Researcher: The target is mitochondrial Cx9C motif-containing protein 4 from Agaricomycetes: MQKVVCQNEACALQGCLGKNTYSPEKCDEQMRRLYLCCQRMYDSNSNADSHPCPMPSVVDRWLKSHPPQGQKSSEISG

The starting binder is an antibody Fv, numbered sequentially along each chain: VH: QITLKESGPTLVKPTQTLTLTCTFSGFSLSSPLVEVSWIRQPPGKALEWLALIFTLGYKQNNPSLKSRLTVTKDTSKNQVVLTMTNMDPVDTATYYCARLDHDDYSEYWGQGTLVTVSS VL: DIQMTQSPSSLSTSVGDRVTITCRASQGDSDQLAWYQQKPGKAPKLLIYEASKLQSGVASRFSGSGSGTDFTFTISSLQPEDVATYFCQQAYNGVLTFGQGTKLEIK

The predicted pose of the binder on its target:
């Protein structure tokens, strides 16, 4: 079987979605990792296509509306 | 228009293996956000989730039944297949397949197929 | 092993009444709870997900609340077409578990 671009990120997302069926925000980090991978794919070749990746406009819109927020440069505990 | 339809035998003898096929249209199993699952309901009783499958092979089986269940897909035929071994009269139920899109939580069910397990 | 307990198991009431159904999970600490409506001979219909979010196209008289192990489903003003069996479902650690159902009838 051929590997698809961003397959590892998509597999991780699917695992999270299966474990968190009705809480979409719990998988935002996995979604972000997939969409960043998709964005890198589109940036290197705008005609690229991969099954796990939606259209570039969908990727861009989602990433803009879901920044990695709420994090501080708070230090490691201890 | 999204549709799903269950097909397979309606009568199975104890100890036999049940194979059910869910044939669907109006969506693709290529999206990482879409799953197809199998659910059953014995007559007059609660729903019981059996298994699910995503496009890249992530699967979950109900752990109480996991050794009996196999779920597979054939994307070229728009089909998801459930296999359940060692059928028993207590497995008599209506079997449904359902599609959930995690993008908007839209959910579509097939009409269900009654499987009777009897001698 | 997660068990979902619904209360009451059946309920008969009048059009216009407020209906409340509760669901308790034996374990879990999550708002991954859904409420389903099932009419006789039909597949279930998802009404509410994530404990309180109304599915698109579902009437606003339906609502849900709760978190953790205790969840409530409410019909603010019962309509004749709401005669059905209602199920809760929790997703927890990759296992989806349905409650045993509450049969709702109009008196």
């Amino acid at each position: 079987m051929q590997k698809v671009v961003c397959q590892n990120e998509a597999c991780a997302l699917q695992g999270c979605l299966g474990k968190n069926t009705y809480s979409p925000e719990k998988c935002d980090e996995q979604m972000r990792r997939l969409y960043l991978c998709c964005q890198r794919m589109y940036d290197s070749n705008s005609n690229a296509d991969s099954h796990p990746c939606p259209m570039p406009s969908v990727v861009d819109r989602w990433l803009k509306s879901h920044p990695p927020q709420g994090q501080k440069s708070s230090e490691i505990s201890g | 228009q999204i549709t799903l339809k269950e097909s397979g035998p309606t009568l199975v003898k104890p100890t036999q293996t049940l194979t059910l096929t869910c044939t669907f249209s109006g969506f693709s199993l290529s999206s990482p956000l879409v799953e197809v699952s199998w659910i059953r309901q014995p007559p007059g009783k609660a729903l019981e989730w059996l298994a699910l499958i995503f496009t890249l092979g992530y699967k979950q089986n109900n752990p109480s039944l996991k050794s009996r269940l196999t779920v597979t897909k054939d994307t070229s035929k728009n089909q998801v297949v459930l296999t359940m071994t060692n059928m028993d009269p207590v497995d008599t139920a209506t079997y449904y397949c359902a599609r959930l899109d995690h993008d908007d939580y839209s959910e579509y069910w097939g009409q269900g197929t009654l499987v009777t397990v009897s001698s | 092993d997660i068990q979902m307990t619904q209360s009451p198991s059946s309920l008969s009431t009048s059009v216009g009444d407020r209906v409340t159904i509760t669901c308790r999970a034996s374990q879990g600490d999550s708002d991954q709870l859904a409420w389903y409506q099932q009419k006789p001979g039909k597949a279930p219909k998802l009404l509410i997900y994530e404990a309180s979010k109304l599915q698109s196209g579902v009437a606003s008289r339906f609502s849900g609340s709760g978190s953790g192990t205790d969840f409530t489903f409410t019909i603010s003003s019962l309509q004749p077409e709401d005669v059905a069996t209602y199920f809760c479902q929790q997703a927890y650690n990759g296992v989806l578990t349905f409650g045993q159902g509450t049969k709702l009838e109009i008196k």

How does it sit?

Modeller: The structures and binding outcomes here are all computed, with none measured. Heavy-chain CDR-H1 and CDR-H2 lie against the target helix bearing Q14, L17 and G18. CDR-H3 and the light chain meet the following target loop, N20 to S23, where target Y22 hydrogen-bonds to light-chain Y36 and Q89. This design is the first parent, meaning the best so far, against which a mutant is compared.

Researcher: Suppose heavy-chain S30->N were present. Would the Fv become a poorer binder?

Modeller: No, it is predicted to be about as good, and the parent stays. Serine already touches target H51. Asparagine adds a hydrogen bond there, which may merely replace bonds to water.

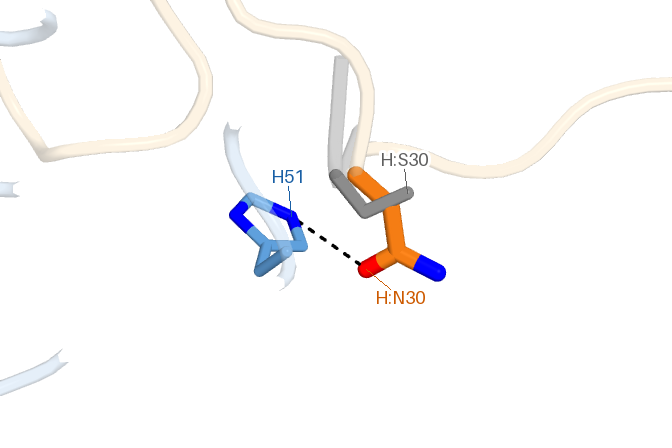
Heavy-chain S30->N beside target H51, with the old side chain gray, the new one orange and the target blue. Throughout, dashed lines are the polar contacts of just the one model drawn; the text goes by what most predictions agree on, which may be fewer bonds.

Researcher: Does heavy-chain L56->M + Y105->M strengthen the hold on the target?

Modeller: Yes, predicted binding strengthens, and this mutant becomes the parent. Heavy-chain M56 keeps target Q14 and P52 but loses Q7, A10, C11 and a backbone hydrogen bond. Heavy-chain M105 keeps target Y22 and P24 while releasing T21. Meanwhile, light-chain E50 gains a hydrogen bond to target S23, and light-chain K53 a salt bridge to target E25. Flexible methionines may let the Fv settle differently, but neither mutation can be credited alone.

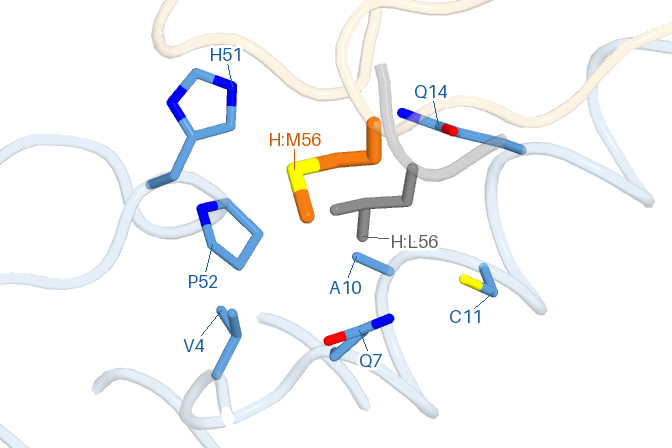
Heavy-chain L56->M among target Q7, A10, C11, Q14 and P52.

Researcher: How does heavy-chain Q60->R affect the thermodynamic favourability of binding?

Modeller: It goes up in the prediction, so arginine is carried forward. Glutamine hydrogen-bonds to the backbone of target G18, whereas arginine has no lasting target contact. Heavy-chain Y58 now rests against target G18, and light-chain Q32 against target Y22, so the benefit may be indirect.

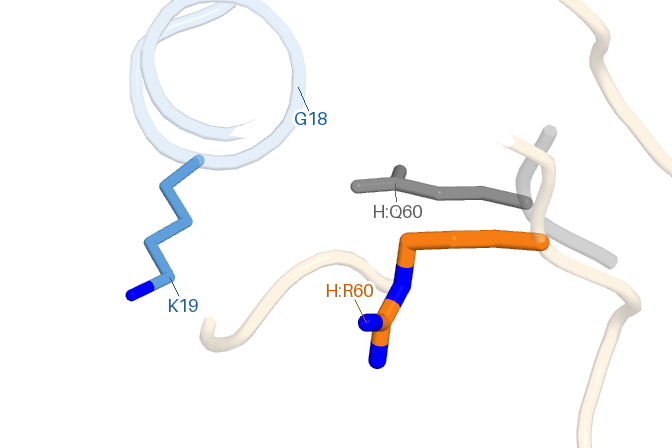
Heavy-chain Q60->R near target G18 and K19.

Researcher: Suppose light-chain A91->N were present. Would binding be poorer?

Modeller: Yes, it is predicted to be poorer, and alanine stays. Alanine sits against target Y22. Asparagine trades that for hydrogen bonds to target T21 and the G18 backbone, and although contacts appear elsewhere, heavy-chain Y58 leaves target G18. A small nonpolar side chain probably suits the space beside the target's ring better than a larger amide.

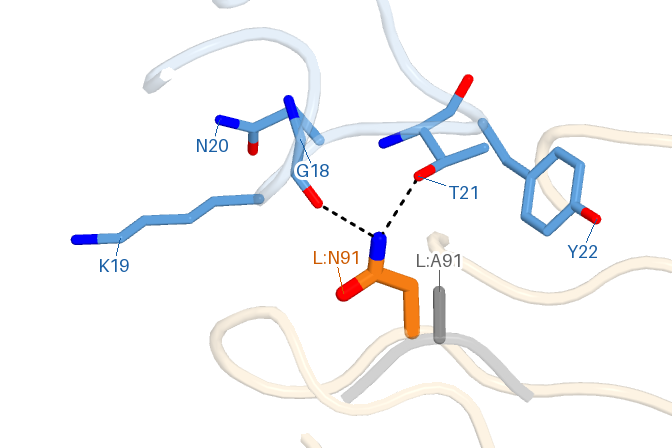
Light-chain A91->N beside target G18 through Y22.

Researcher: Does heavy-chain P32->V + R60->A + H102->F tighten the grip?

Modeller: Yes, modelled binding is stronger, making this the new parent. Heavy-chain V32 gives up target L13 and L34 but forms a backbone hydrogen bond to target Q14; unlike proline, valine has a backbone NH to offer. Heavy-chain A60, like arginine, makes no persistent contact. Heavy-chain F102 loses histidine's hydrogen bond to the target T21 backbone but still covers L17 and T21, whose carbon surfaces plausibly suit a nonpolar ring. Light-chain Q32 also exchanges its bond to target S23 for bonds to N20 and the K19 backbone. The mutations' separate shares are unknown.

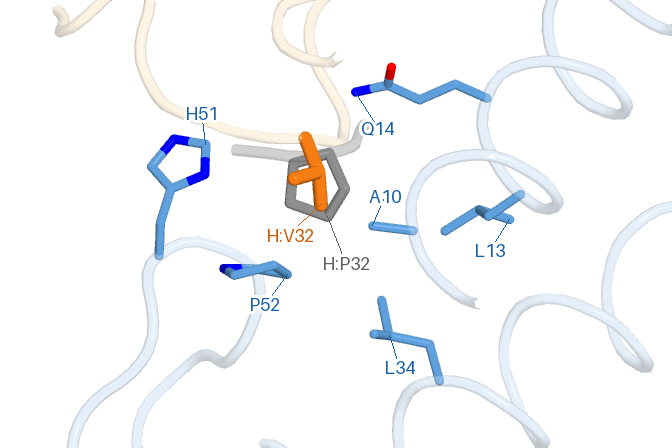
Heavy-chain P32->V among target A10, L13, Q14, L34 and P52.

Researcher: How is the favourability of binding affected by heavy-chain T55->L + light-chain E50->R?

Modeller: It is predicted to go down, so the parent stands. Leucine cannot make threonine's hydrogen bond to target Q14, and heavy-chain M56 slips off target Q7. Light-chain R50 turns a like-charge pairing with target E25 into a salt bridge and bonds to S23, but loses the backbone-to-backbone bond with target Y22. The losses apparently outweigh the better charge match, though either mutation could be responsible.

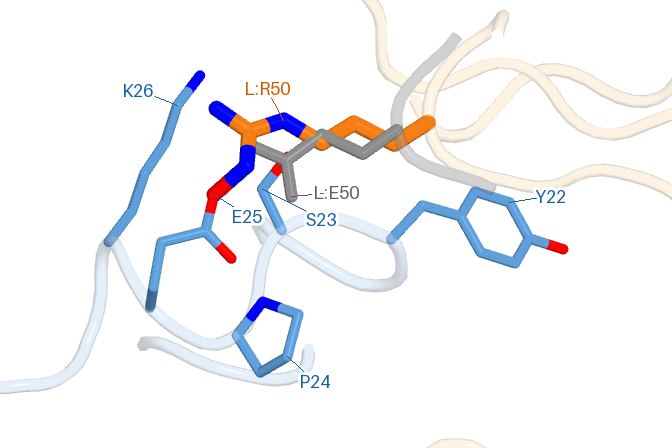
Light-chain E50->R beside target Y22, S23 and E25.

Researcher: Suppose heavy-chain T55->S were present. Would that make a poorer binder?

Modeller: No, a better one by prediction, and it becomes the parent. Both residues hydrogen-bond to target Q14, so the contacts do not explain the gain. Perhaps the hydroxyl fits more easily without threonine's methyl group.

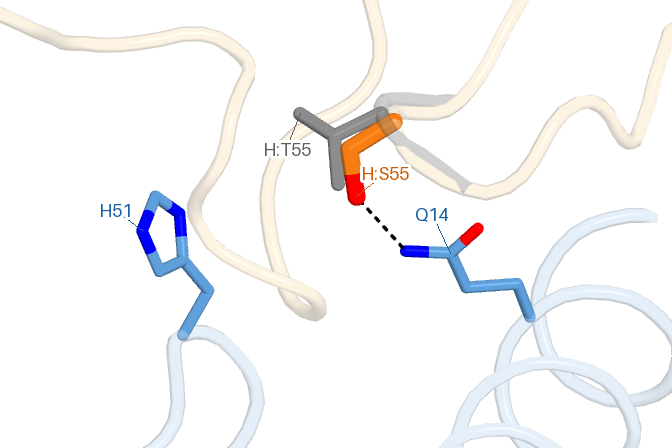
Heavy-chain T55->S with target Q14 and H51.

Researcher: Does heavy-chain M56->D strengthen binding?

Modeller: No, predicted binding gets far weaker, and methionine is kept. In this parent it lies across target Q7, A10, Q14 and P52. Aspartate retains only the backbone hydrogen bond to Q14, and light-chain L96 loses target T21 and Y22. A new salt bridge from light-chain D31 to target K26 does not rescue it. A short, charged side chain probably cannot cover this patch and is costly to strip of water.

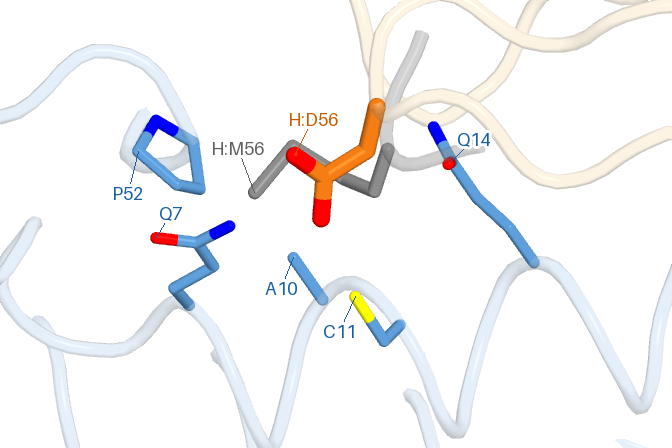
Heavy-chain M56->D facing target Q7, A10, Q14 and P52.

Researcher: What does light-chain L96->I do to the favourability of binding?

Modeller: The computed favourability falls, so leucine remains. Leucine nestles against target T21 and Y22, while isoleucine only grazes T21. Since they match in size and are both nonpolar, shape is the likely cause: isoleucine branches closer to the backbone.

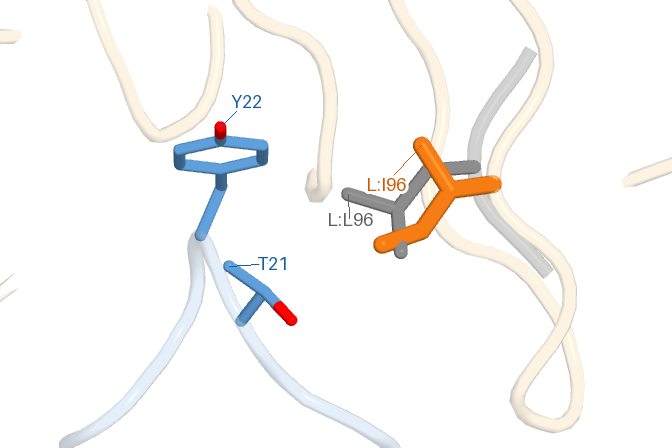
Light-chain L96->I beside target T21 and Y22.

Researcher: Suppose heavy-chain S30->G + Y58->F + F102->Y were present. Would the Fv bind more poorly?

Modeller: Yes, it is expected to, and the parent is unchanged. Heavy-chain G30 gains a backbone hydrogen bond to target H51, heavy-chain F58 keeps tyrosine's contacts, and heavy-chain Y102 adds a bond to the target L17 backbone. Those contacts do not account for the decline. Glycine's flexibility or the cost of burying a hydroxyl might contribute.

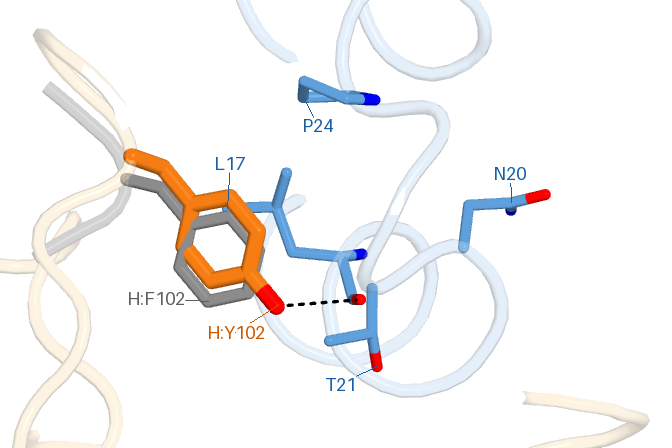
Heavy-chain F102->Y among target L17, N20, T21 and P24.

Researcher: Does light-chain Q32->H give a stronger hold?

Modeller: No, modelled binding is far weaker, and glutamine stays. Its hydrogen bonds reach target N20 and the backbone of target K19, T21 and Y22. Histidine touches target N20, S23 and K26 but makes none of those bonds, and light-chain L96 loses target Y22. A rigid ring seemingly cannot reproduce the flexible amide's fit to this loop.

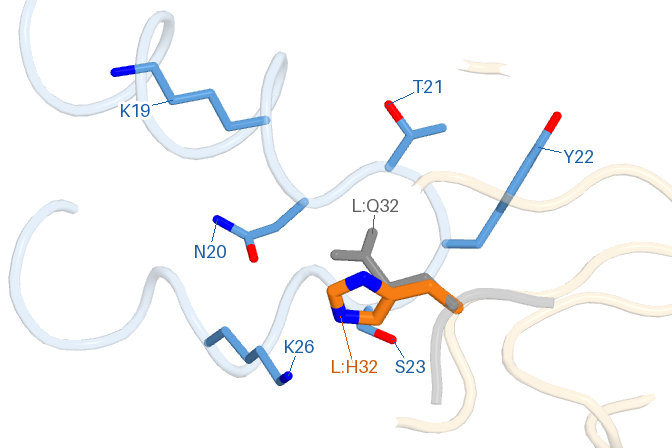
Light-chain Q32->H with target K19 through S23 and K26.

Researcher: How does favourability respond to heavy-chain F54->A + light-chain D31->Q + light-chain E50->H?

Modeller: It drops steeply in the prediction, so none is adopted. Heavy-chain F54 spans target Q14, L17 and G18, while alanine reaches only Q14. Light-chain position 31 skims target S23 either way. Light-chain H50 gains hydrogen bonds to target S23 and E25, but both it and light-chain L96 lose their packing against target Y22. The missing phenyl ring is a plausible cause, though this mutant does not isolate it.

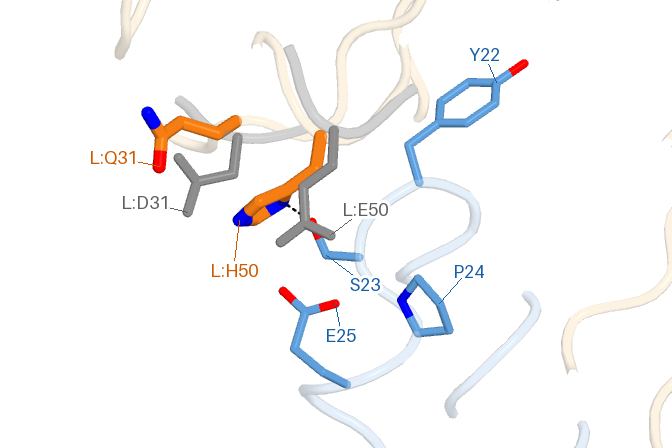
Light-chain E50->H + D31->Q near target Y22 through E25.

Researcher: Suppose heavy-chain F54->N were present alone. Would the binder be poorer?

Modeller: Yes, far poorer by prediction, and phenylalanine is retained. Asparagine hydrogen-bonds to the target Q14 backbone but abandons L17 and G18, and light-chain L96 again leaves target Y22. Glycine exposes a flat stretch of helix, which a broad ring probably covers much better than a small polar group.

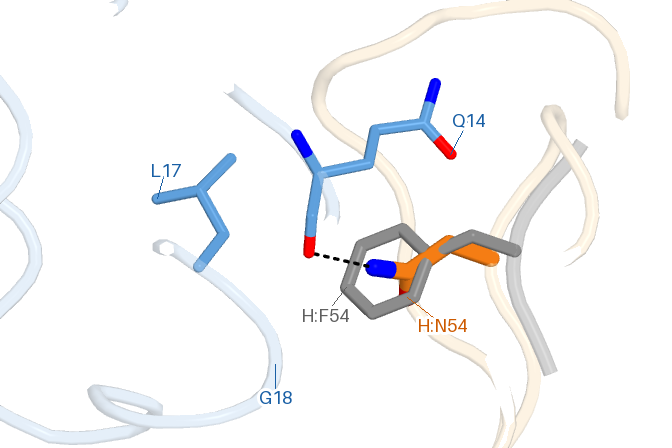
Heavy-chain F54->N facing target Q14, L17 and G18.

Researcher: Does heavy-chain S55->P + light-chain D29->G + light-chain G94->R strengthen the hold?

Modeller: No, predicted binding is much weaker, and the parent stays. The mutant has no reliable placement, so its contacts are unknown. In the parent, heavy-chain S55 bonds to target Q14, light-chain D29 has no stable contact, and light-chain G94 brushes target G18 and K19. Proline removes a hydroxyl and arginine might crowd the helix, but these explanations are conjecture.

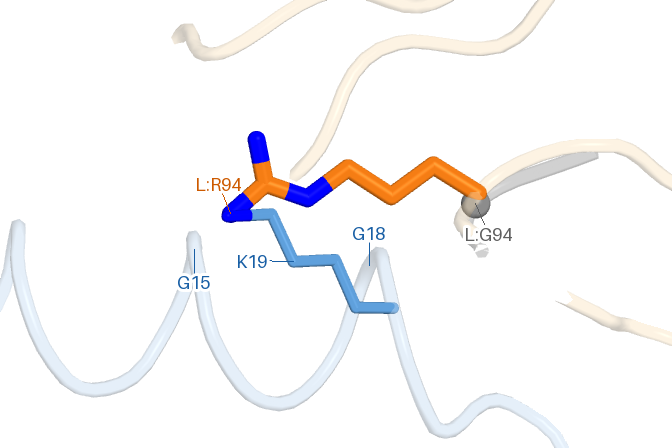
Light-chain G94->R near target G15, G18 and K19, with the mutant laid onto the parent's pose.

Researcher: How does heavy-chain Y58->T affect the favourability of binding?

Modeller: It is predicted to be roughly unaffected, so the parent keeps tyrosine. The ring covers target Q14, G15 and G18, and threonine only Q14. Gains elsewhere may offset the losses: heavy-chain M56 reaches target H51, and heavy-chain M105 reaches target Y22, while light-chain L96 leaves target T21.

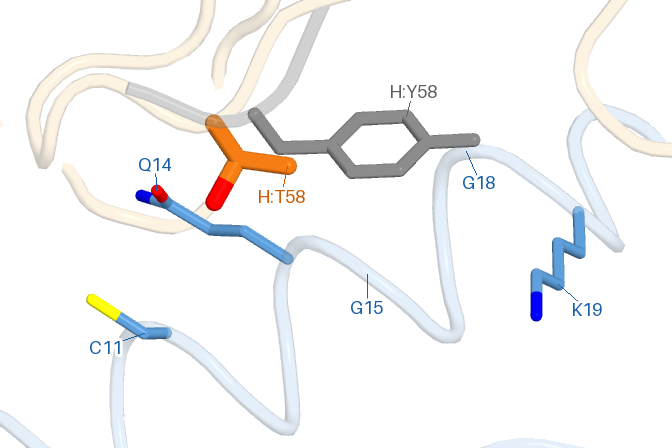
Heavy-chain Y58->T beside target Q14, G15 and G18.

Researcher: Suppose heavy-chain S31->Q + heavy-chain F54->N + light-chain L96->Q were present. Would binding be poorer?

Modeller: Yes, it is computed to be far poorer, and the parent stands. Heavy-chain Q31 loses serine's faint contact with target Q14, heavy-chain N54 only skims Q14, and light-chain Q96 hardly reaches target T21 and Y22. Nonpolar packing thins at both helix and loop. Heavy-chain F54->N causes a large predicted loss alone, so what the others add is unclear.

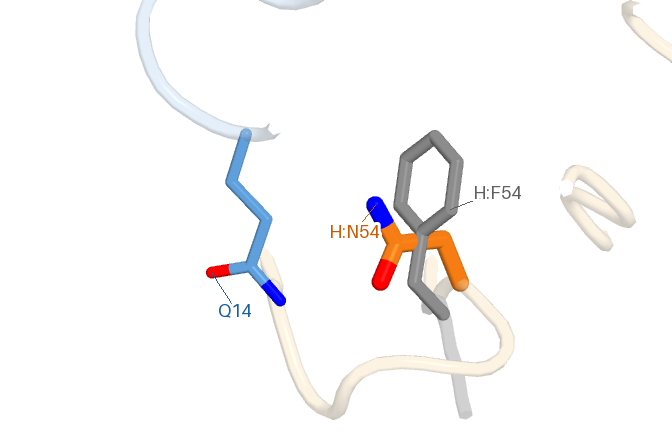
Heavy-chain F54->N near target Q14, with the parent laid onto the mutant's pose.

Researcher: Which design is best overall?

Modeller: The one carrying heavy-chain P32->V + T55->S + L56->M + Q60->A + H102->F + Y105->M, with the light chain unchanged. It is predicted to bind far better than the start, with moderate confidence in its interface. Its sequence is: VH: QITLKESGPTLVKPTQTLTLTCTFSGFSLSSVLVEVSWIRQPPGKALEWLALIFSMGYKANNPSLKSRLTVTKDTSKNQVVLTMTNMDPVDTATYYCARLDFDDMSEYWGQGTLVTVSS VL: DIQMTQSPSSLSTSVGDRVTITCRASQGDSDQLAWYQQKPGKAPKLLIYEASKLQSGVASRFSGSGSGTDFTFTISSLQPEDVATYFCQQAYNGVLTFGQGTKLEIK

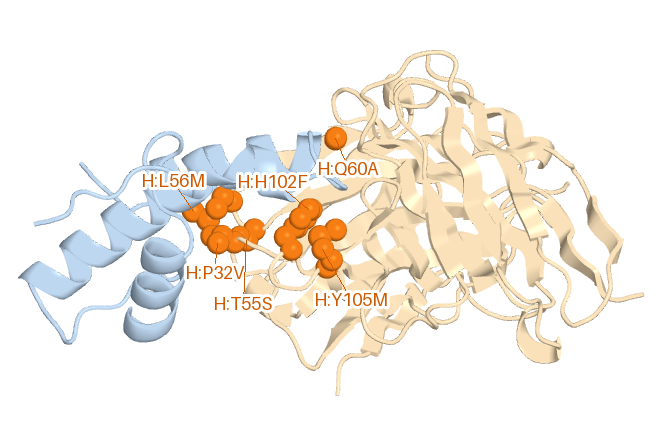
The final complex, with the target pale blue, the binder pale orange and side chains that differ from the start as orange spheres.

Researcher: What does this target want from a binder?

Modeller: Along the target helix, the predictions favor nonpolar cover: an aromatic ring at heavy-chain 54 over target L17 and G18, and a long uncharged side chain at heavy-chain 56 beside target A10 and P52. Target Q14 takes hydrogen bonds from a small hydroxyl residue at heavy-chain 55 and the backbone of heavy-chain 32 and 56. Heavy-chain 30 and 58 appear more tolerant.

At the target loop, they favor glutamine at light-chain 32 to bond with the backbone, alanine at light-chain 91, and leucine at light-chain 96 against target T21 and Y22. The best design also surrounds target Y22 with light-chain A34, Y36, Y49, E50 and Q89, and sets heavy-chain F102 and M105 against target P24, though no mutant isolates these.

The predictions disfavor shrinking heavy-chain 54, placing aspartate at heavy-chain 56, and disturbing the fit around target Y22. An extra hydrogen bond or salt bridge is not expected to repay lost packing or backbone bonds here.